# A minibinder against a NinB family protein: design review

The starting design is an 86-residue minibinder that rests its second and third helices against a largely helical surface of a NinB family protein.

Target sequence: MDDLCLHESNIKSIVNTLLELAKSGKRYRLIIKIWKDKRSIDQNSLSHMWYDDLAKQANARTKTNNYTTKSVKRDLKETFLGYENVEHKNLLTGETTVTQQLRKTSELDTGEMHFYLQQIEVWASQNGFRLRIPSDSEYQKLKMQQVA

Starting design: NNNFGKGYTPEEVAEIVAEGRRQFEETLAEVEKIESLEEKVQKMRDFQRKIFKKFAKLPTDANAYALVLEIAAEVLKLRFAIRQAQ

In silico complex, binder last:
Amino acid sequence: MDDLCLHESNIKSIVNTLLELAKSGKRYRLIIKIWKDKRSIDQNSLSHMWYDDLAKQANARTKTNNYTTKSVKRDLKETFLGYENVEHKNLLTGETTVTQQLRKTSELDTGEMHFYLQQIEVWASQNGFRLRIPSDSEYQKLKMQQVA
Amino acid sequence: NNNFGKGYTPEEVAEIVAEGRRQFEETLAEVEKIESLEEKVQKMRDFQRKIFKKFAKLPTDANAYALVLEIAAEVLKLRFAIRQAQ
């Protein structure tokens, strides 16, 4: 079932569709998100596309199923981002400890995220991996801005 | 949102990258003298983070990418050596 764009002009049609589903005897999960017009692939979405691309190719190359999007994400972050110090204050004692946590990509600004993605692309090319780079992605737009 | 890479001349970029490379050579020499593989890895990762923070602000530069990848390769070599010792 394709996404439905809810609008004042089609409410009745959408309600009828939902009624048919409810009468089918099956239970459905309804998920409602704000409709976004066709737009560029953002940096985070592109990174996950690349984790998937790399996991599939690594599994094919090694003839295993050992690589997942999650494991590739961890490996790339550990390799290219590393760890950061995180202070934690003990609730009971008031004492502060410092631990290291793997850096989160959500904490990177646009330039840092772009640099992280550039490192992955160059590494992948040098190691014979192919990555999808949609022409309308934010990553590709930022690259074109720097060339100009 | 797109302020990274602005305000740098090609000469400034080249100087920053060249200094980063000199610091990499110094770090390699220091790491070679360390006995613990775990300490070698930690020292190289500390340097990697320093370079990431500095270079992420630069415009696209091929020499910067080359250095970053060399640093990553050294981290991976040290991690492989730890795995072989286990």

Binder F52, F55 and A56 on helix 2, with Y65 and V68 on helix 3, surround target F115. Binder L69, A72 and L76 continue across target F80 and T79, while the binder's loops add packing through F4 and hydrogen bonds through N2 and T60.

All structures and effects on binding here are computed estimates, presumably reasonable but not measured. Each step makes one swap in the baseline, the best design up to that point.

## 1. V68->F

Our calculations indicate that V68->F strongly favors complex formation. On helix 3, valine contacts target F115 and Q119; phenylalanine keeps both and also reaches F80. Engaging this patch more fully than a short, branched valine probably helps, though that need not require a ring. The swap enters the baseline.

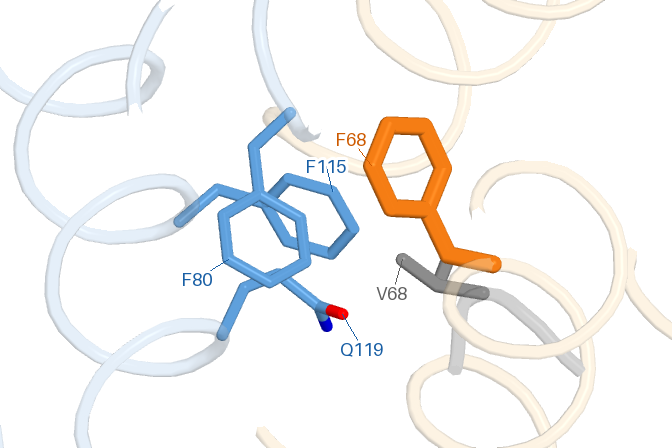
V68->F beside target F80, F115 and Q119, with the old side chain gray, the new one orange and target residues blue. Here and below, any dashes link polar atoms that lie close in one sampled model; the discussion ignores those that don't recur across predictions.

## 2. A56->G

Here A56->G is examined, and predicted binding is greatly diminished. The alanine methyl on helix 2 sits against target E112 and F115, whereas glycine holds no lasting contact and the binder docks differently. Lost packing and a more flexible helix may both contribute. A56 stays.

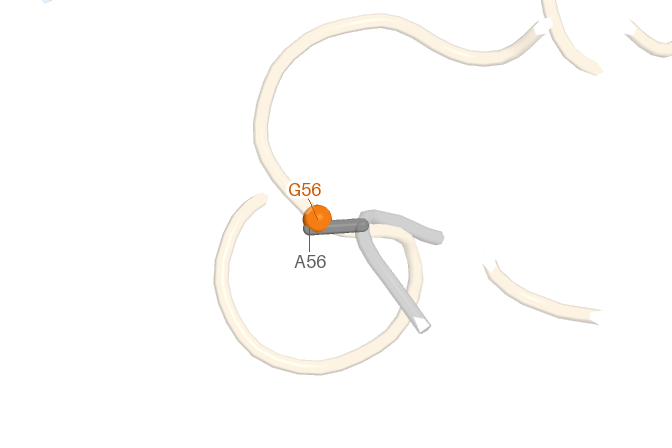
A56->G, with the old binder superimposed on the new pose.

## 3. F52->L

When F52->L is modeled, the complex is severely destabilized. The phenylalanine on helix 2 nestles among target L81, L108, E112, F115 and Y116. With leucine, the binder cannot be placed reliably, suggesting that a smaller aliphatic group is a poor substitute in this pocket. The baseline keeps F52.

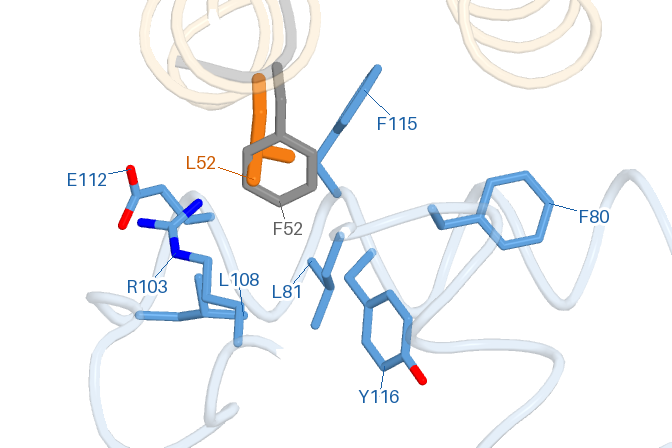
F52->L among target F80, L81, R103, L108, E112, F115 and Y116.

## 4. A56->V

Our calculations indicate that A56->V strongly disfavors complex formation. Alanine fits against target E112 and F115, but valine leaves the binder without a dependable placement. Its branched side chain is probably too bulky for such a close approach. The swap is dropped.

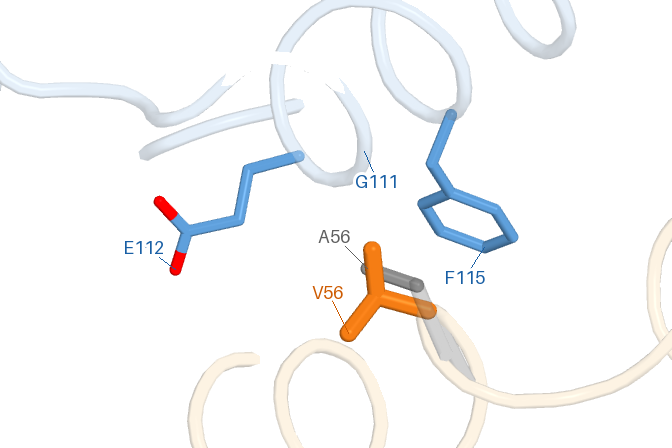
A56->V beside target G111, E112 and F115.

## 5. R45->N

Here R45->N is examined, and predicted binding is enhanced. The arginine on helix 2 only grazes target Y83, while asparagine hydrogen-bonds to that strand residue's backbone, a plausible source of the gain.

Nearby, binder R83 takes over from R79 in the salt bridge to target E78. Binder R79 settles against target Y83, and binder R49 stops packing against target R103. The baseline now includes N45.

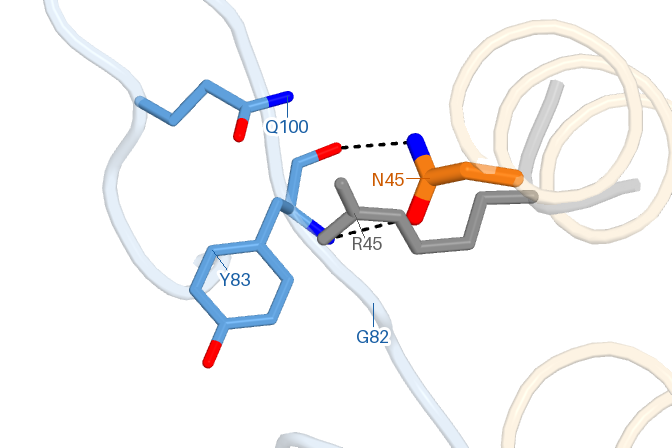
R45->N near target G82, Y83 and Q100.

## 6. L76->R

When L76->R is modeled, the complex is essentially unaffected. Leucine on helix 3 rests on target T79, which arginine only brushes, and binder Y65 loses its packing with target V122. Neither contact appears decisive here. The baseline retains L76.

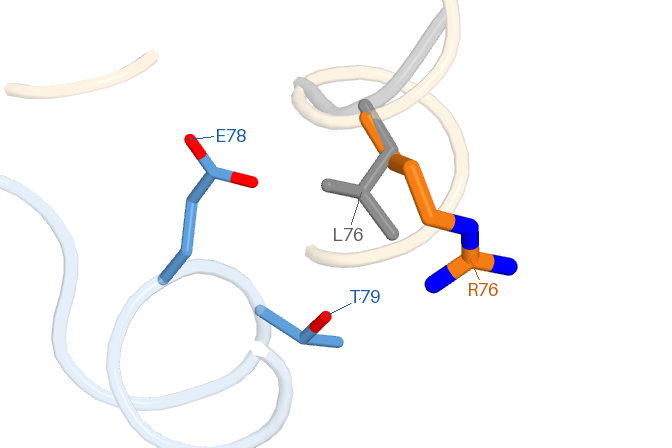
L76->R beside target E78 and T79.

## 7. F52->Y

Our calculations indicate that F52->Y strongly disfavors complex formation. Phenylalanine is enclosed by target L81, R103, L108, E112, F115 and Y116; with tyrosine, the binder shifts and the ring merely skims target T79. The pocket probably lacks room or a polar partner for the hydroxyl. F52 stays.

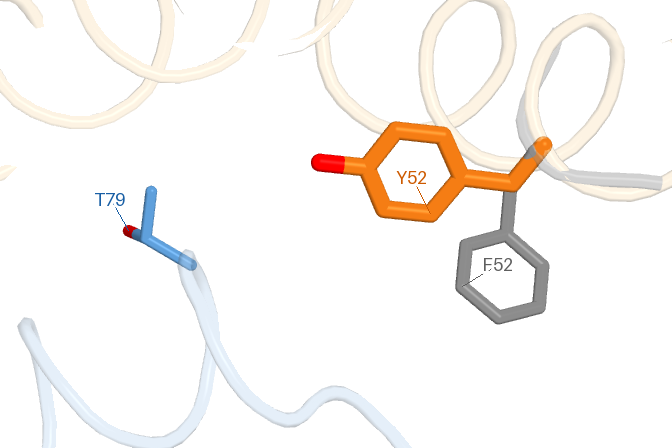
F52->Y near target T79, with the old binder overlaid on the new pose.

## 8. F4->S

Here F4->S is examined, and predicted binding is diminished. From the binder's N-terminal loop, phenylalanine covers target G111, H114 and L142. Serine makes no persistent contact, probably because it is too small and polar to cover that patch. The swap is set aside.

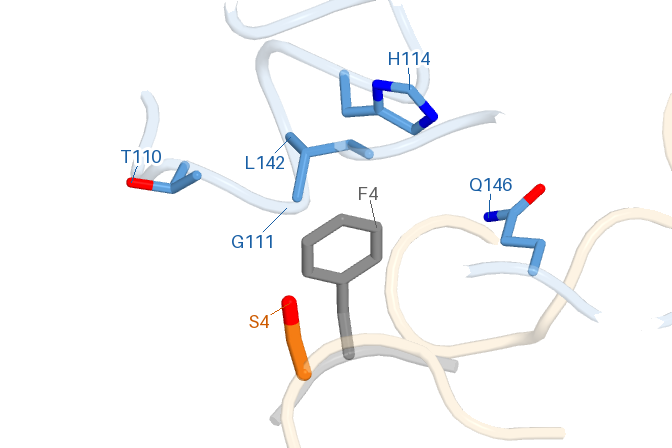
F4->S with target T110, G111, H114, L142 and Q146.

## 9. T60->L

When T60->L is modeled, the complex is destabilized. This loop threonine hydrogen-bonds to target Q118 and Q146, also engaging Q146 through a backbone bond. Leucine has no hydroxyl and only grazes those residues. The lost bonds seem to outweigh new packing of binder F4 on target Q146 and binder R49 on target R103. T60 stays.

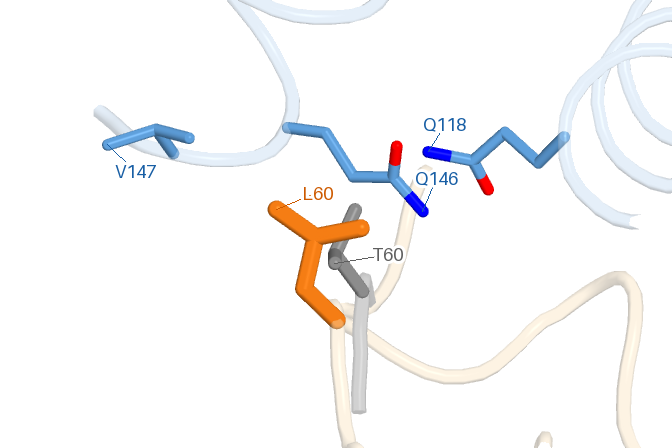
T60->L beside target Q118, Q146 and V147.

## 10. F68->Y

Our calculations indicate that F68->Y is roughly neutral toward complex formation. Tyrosine preserves the packing against target F80, F115 and Q119 and adds a hydrogen bond to the F80 backbone. That bond may only repay the cost of removing water from the hydroxyl. The baseline keeps F68.

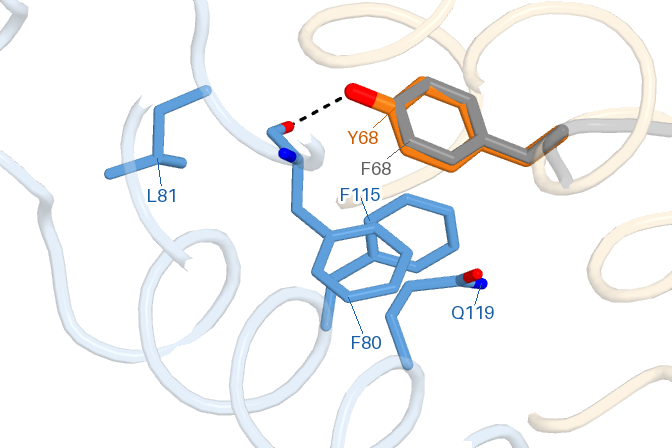
F68->Y among target F80, L81, F115 and Q119.

## 11. F4->N

Here F4->N is examined, and binding is predicted to weaken. The ring's contacts with target G111, H114 and L142 disappear, and asparagine finds no stable replacement. Together with the serine result, this suggests that the patch prefers a large nonpolar group. F4 stays.

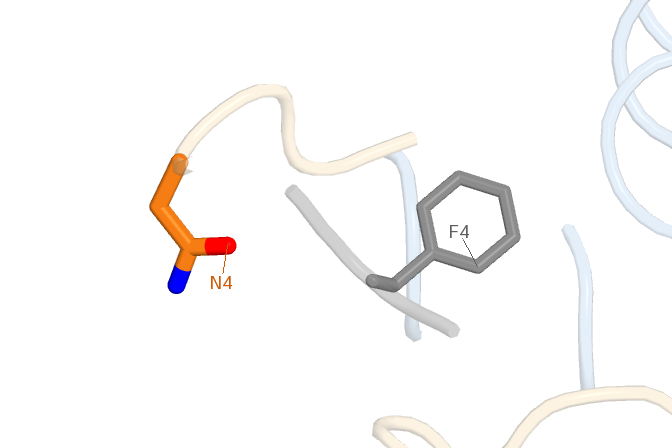
F4->N, with the old binder superimposed on the new pose.

## 12. Y65->N

When Y65->N is modeled, the complex is stabilized. Tyrosine on helix 3 lies against target F115, Q118 and V122 and hydrogen-bonds to Q118. Asparagine keeps the V122 contact and bonds to target Q119 instead. A compact amide may suit this glutamine-rich surface better, despite offering less packing. N65 joins the baseline.

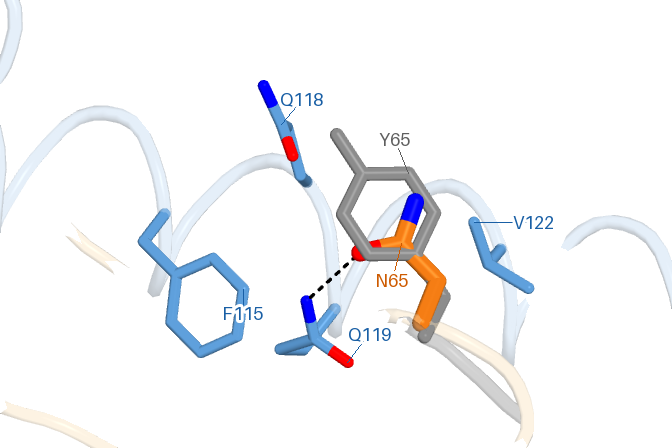
Y65->N beside target F115, Q118, Q119 and V122.

## 13. A56->K

Our calculations indicate that A56->K strongly disfavors complex formation. Lysine retains alanine's contacts with target E112 and F115 and adds salt bridges to D109 and E112. Binder R49 gains packing with target R103 and binder N65 a bond to target Q118, but binder F52 loses target L108.

These contacts do not readily explain so large a loss; crowding beside the F52 pocket is one possibility. A56 stays.

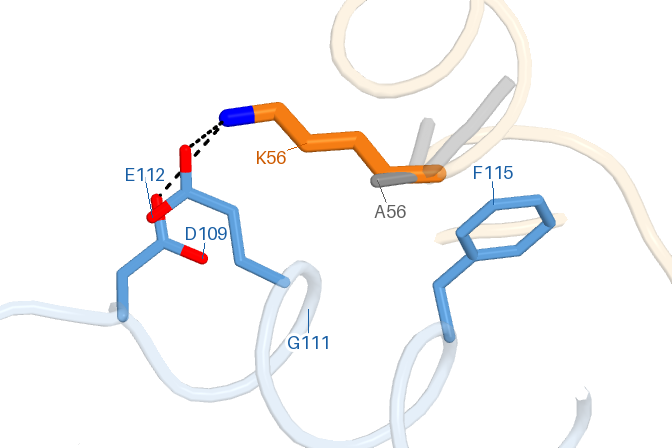
A56->K with target D109, G111, E112 and F115.

## 14. P59->Q

Here P59->Q is examined, and predicted binding falls sharply. The loop proline has only a glancing contact with target Q146; glutamine has no consistent one, and the binder sits differently. Direct contacts explain little, but proline's rigidity may shape the loop that presents binder T60. The baseline keeps P59.

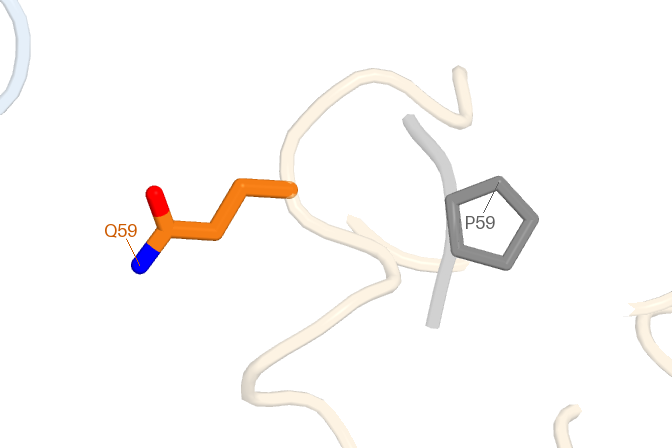
P59->Q, with the old binder overlaid on the new pose.

## 15. F52->V

When F52->V is modeled, the complex is greatly destabilized. Close packing with target L81, L108, E112, F115 and Y116 gives way to faint contacts with F80, R103, E112 and F115. Valine probably leaves the pocket underfilled.

Binder A56 also loses target F115, and binder R49 parts from target E84 and R103, although binder N65 gains a bond to target Q118. F52 stays.

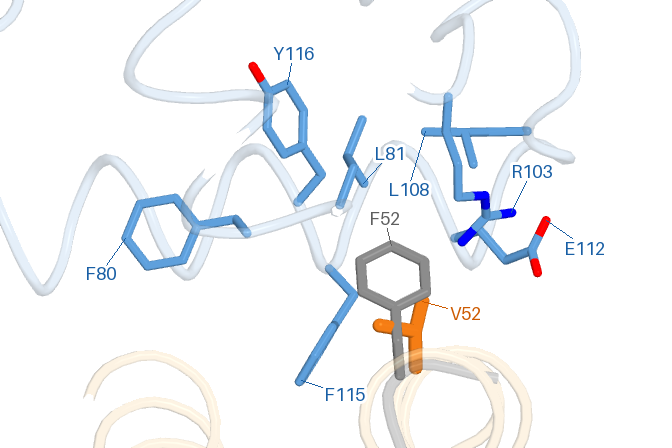
F52->V among target F80, L81, R103, L108, E112, F115 and Y116.

## 16. F68->N

Our calculations indicate that F68->N is about neutral toward complex formation. Asparagine gives up target F80 but still contacts F115 and Q119, adding a hydrogen bond to Q119. Binder F52 loses target L108. The new bond may offset the reduced packing, so a ring appears optional in this baseline. F68 is retained.

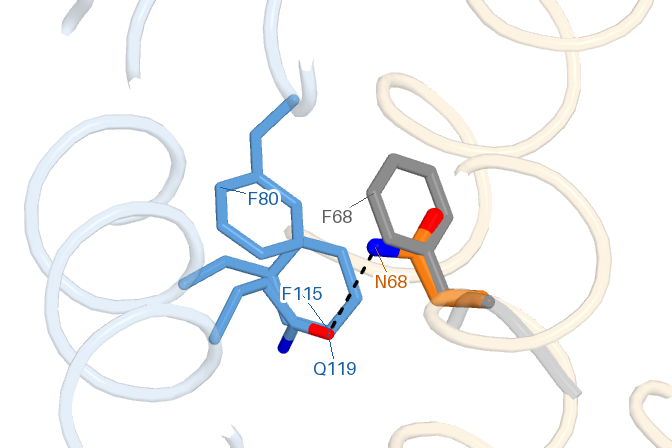
F68->N beside target F80, F115 and Q119.

## 17. F68->Y

Here F68->Y is examined again, now alongside binder N65, and predicted binding is essentially unaffected. Tyrosine again matches phenylalanine's packing with target F80, F115 and Q119 and bonds to the F80 backbone, with no evident net benefit. The baseline is unchanged.

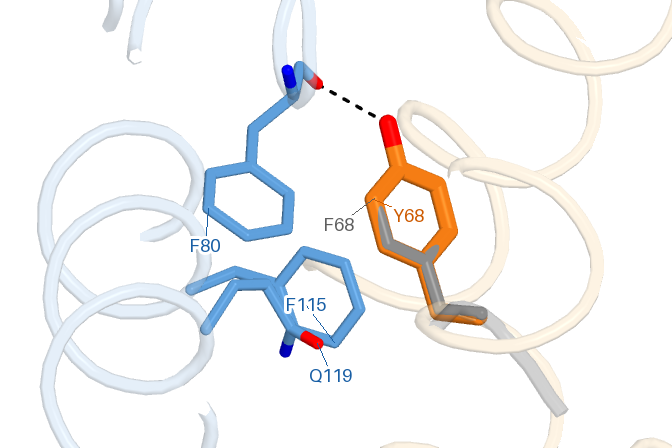
F68->Y with target F80, F115 and Q119.

## 18. R83->D

When R83->D is modeled, the complex is largely unaffected. In this baseline, the arginine near the end of helix 3 only brushes target E78, and aspartate makes no lasting contact. The position is probably too peripheral for charge reversal to matter. R83 stays.

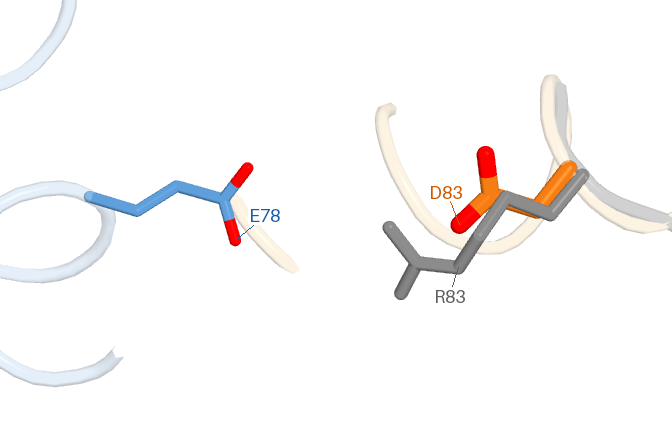
R83->D near target E78.

## 19. L69->H

Our calculations indicate that L69->H is roughly neutral toward complex formation. Leucine on helix 3 contacts target F80 and V122. Histidine keeps these, reaches target Q119 and W123, and hydrogen-bonds to the side chain and backbone of Q119. The cost of burying a polar ring may cancel those gains. L69 stays.

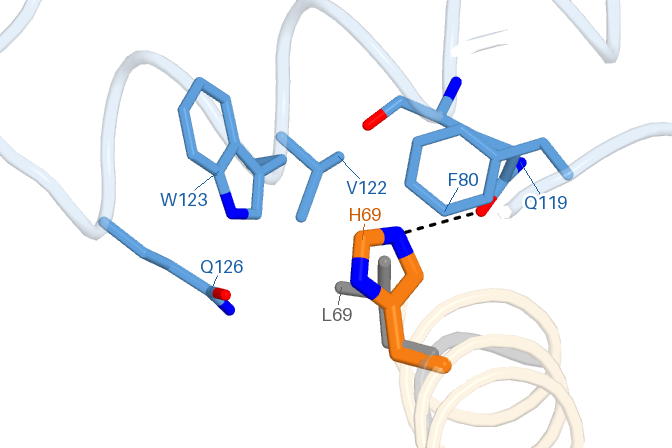
L69->H among target F80, Q119, V122, W123 and Q126.

## The resulting design

The best design carries R45->N/Y65->N/V68->F. It is predicted to bind far better than the start, and its interface is modeled with confidence.

Final sequence: NNNFGKGYTPEEVAEIVAEGRRQFEETLAEVEKIESLEEKVQKMNDFQRKIFKKFAKLPTDANANALFLEIAAEVLKLRFAIRQAQ

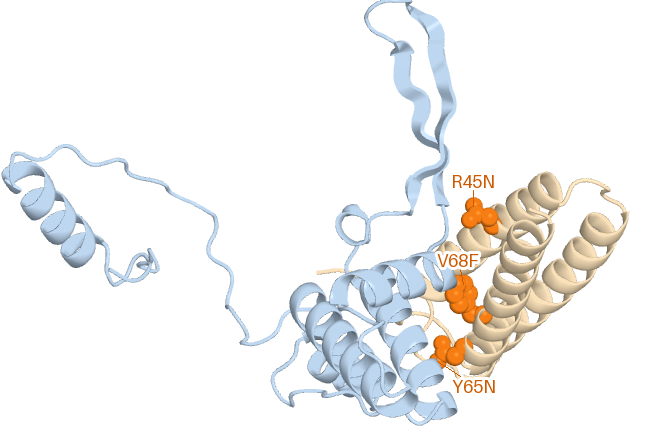
The whole final complex, with the target pale blue, the binder pale orange and side chains that differ from the start as orange spheres.

## What this target wants from a binder

The predictions favor a closely fitted core around target E112 and F115, with phenylalanine at binder position 52 and alanine at 56. In the binder's loops, they favor a large nonpolar group such as F4 over target G111, H114 and L142, a hydrogen-bonding T60 facing target Q118 and Q146, and proline at 59, probably for loop shape.

Around that core, they favor short amides: binder N45 against the backbone of target Y83, and binder N65 against target Q119. At binder position 68, phenylalanine fares far better than valine, while tyrosine and asparagine roughly match it in the baselines where they appear. Binder positions 69, 76 and 83 each tolerate the one alternative tried, without gain.

The predictions argue against shrinking binder F52 or giving it a hydroxyl, making A56 either smaller or larger, placing small polar residues at position 4, and giving up the P59 ring or the T60 hydrogen bonds. Extra salt bridges and hydrogen bonds do not reliably improve predicted binding, so they are best sought where they leave the fit of binder F52 and A56 intact.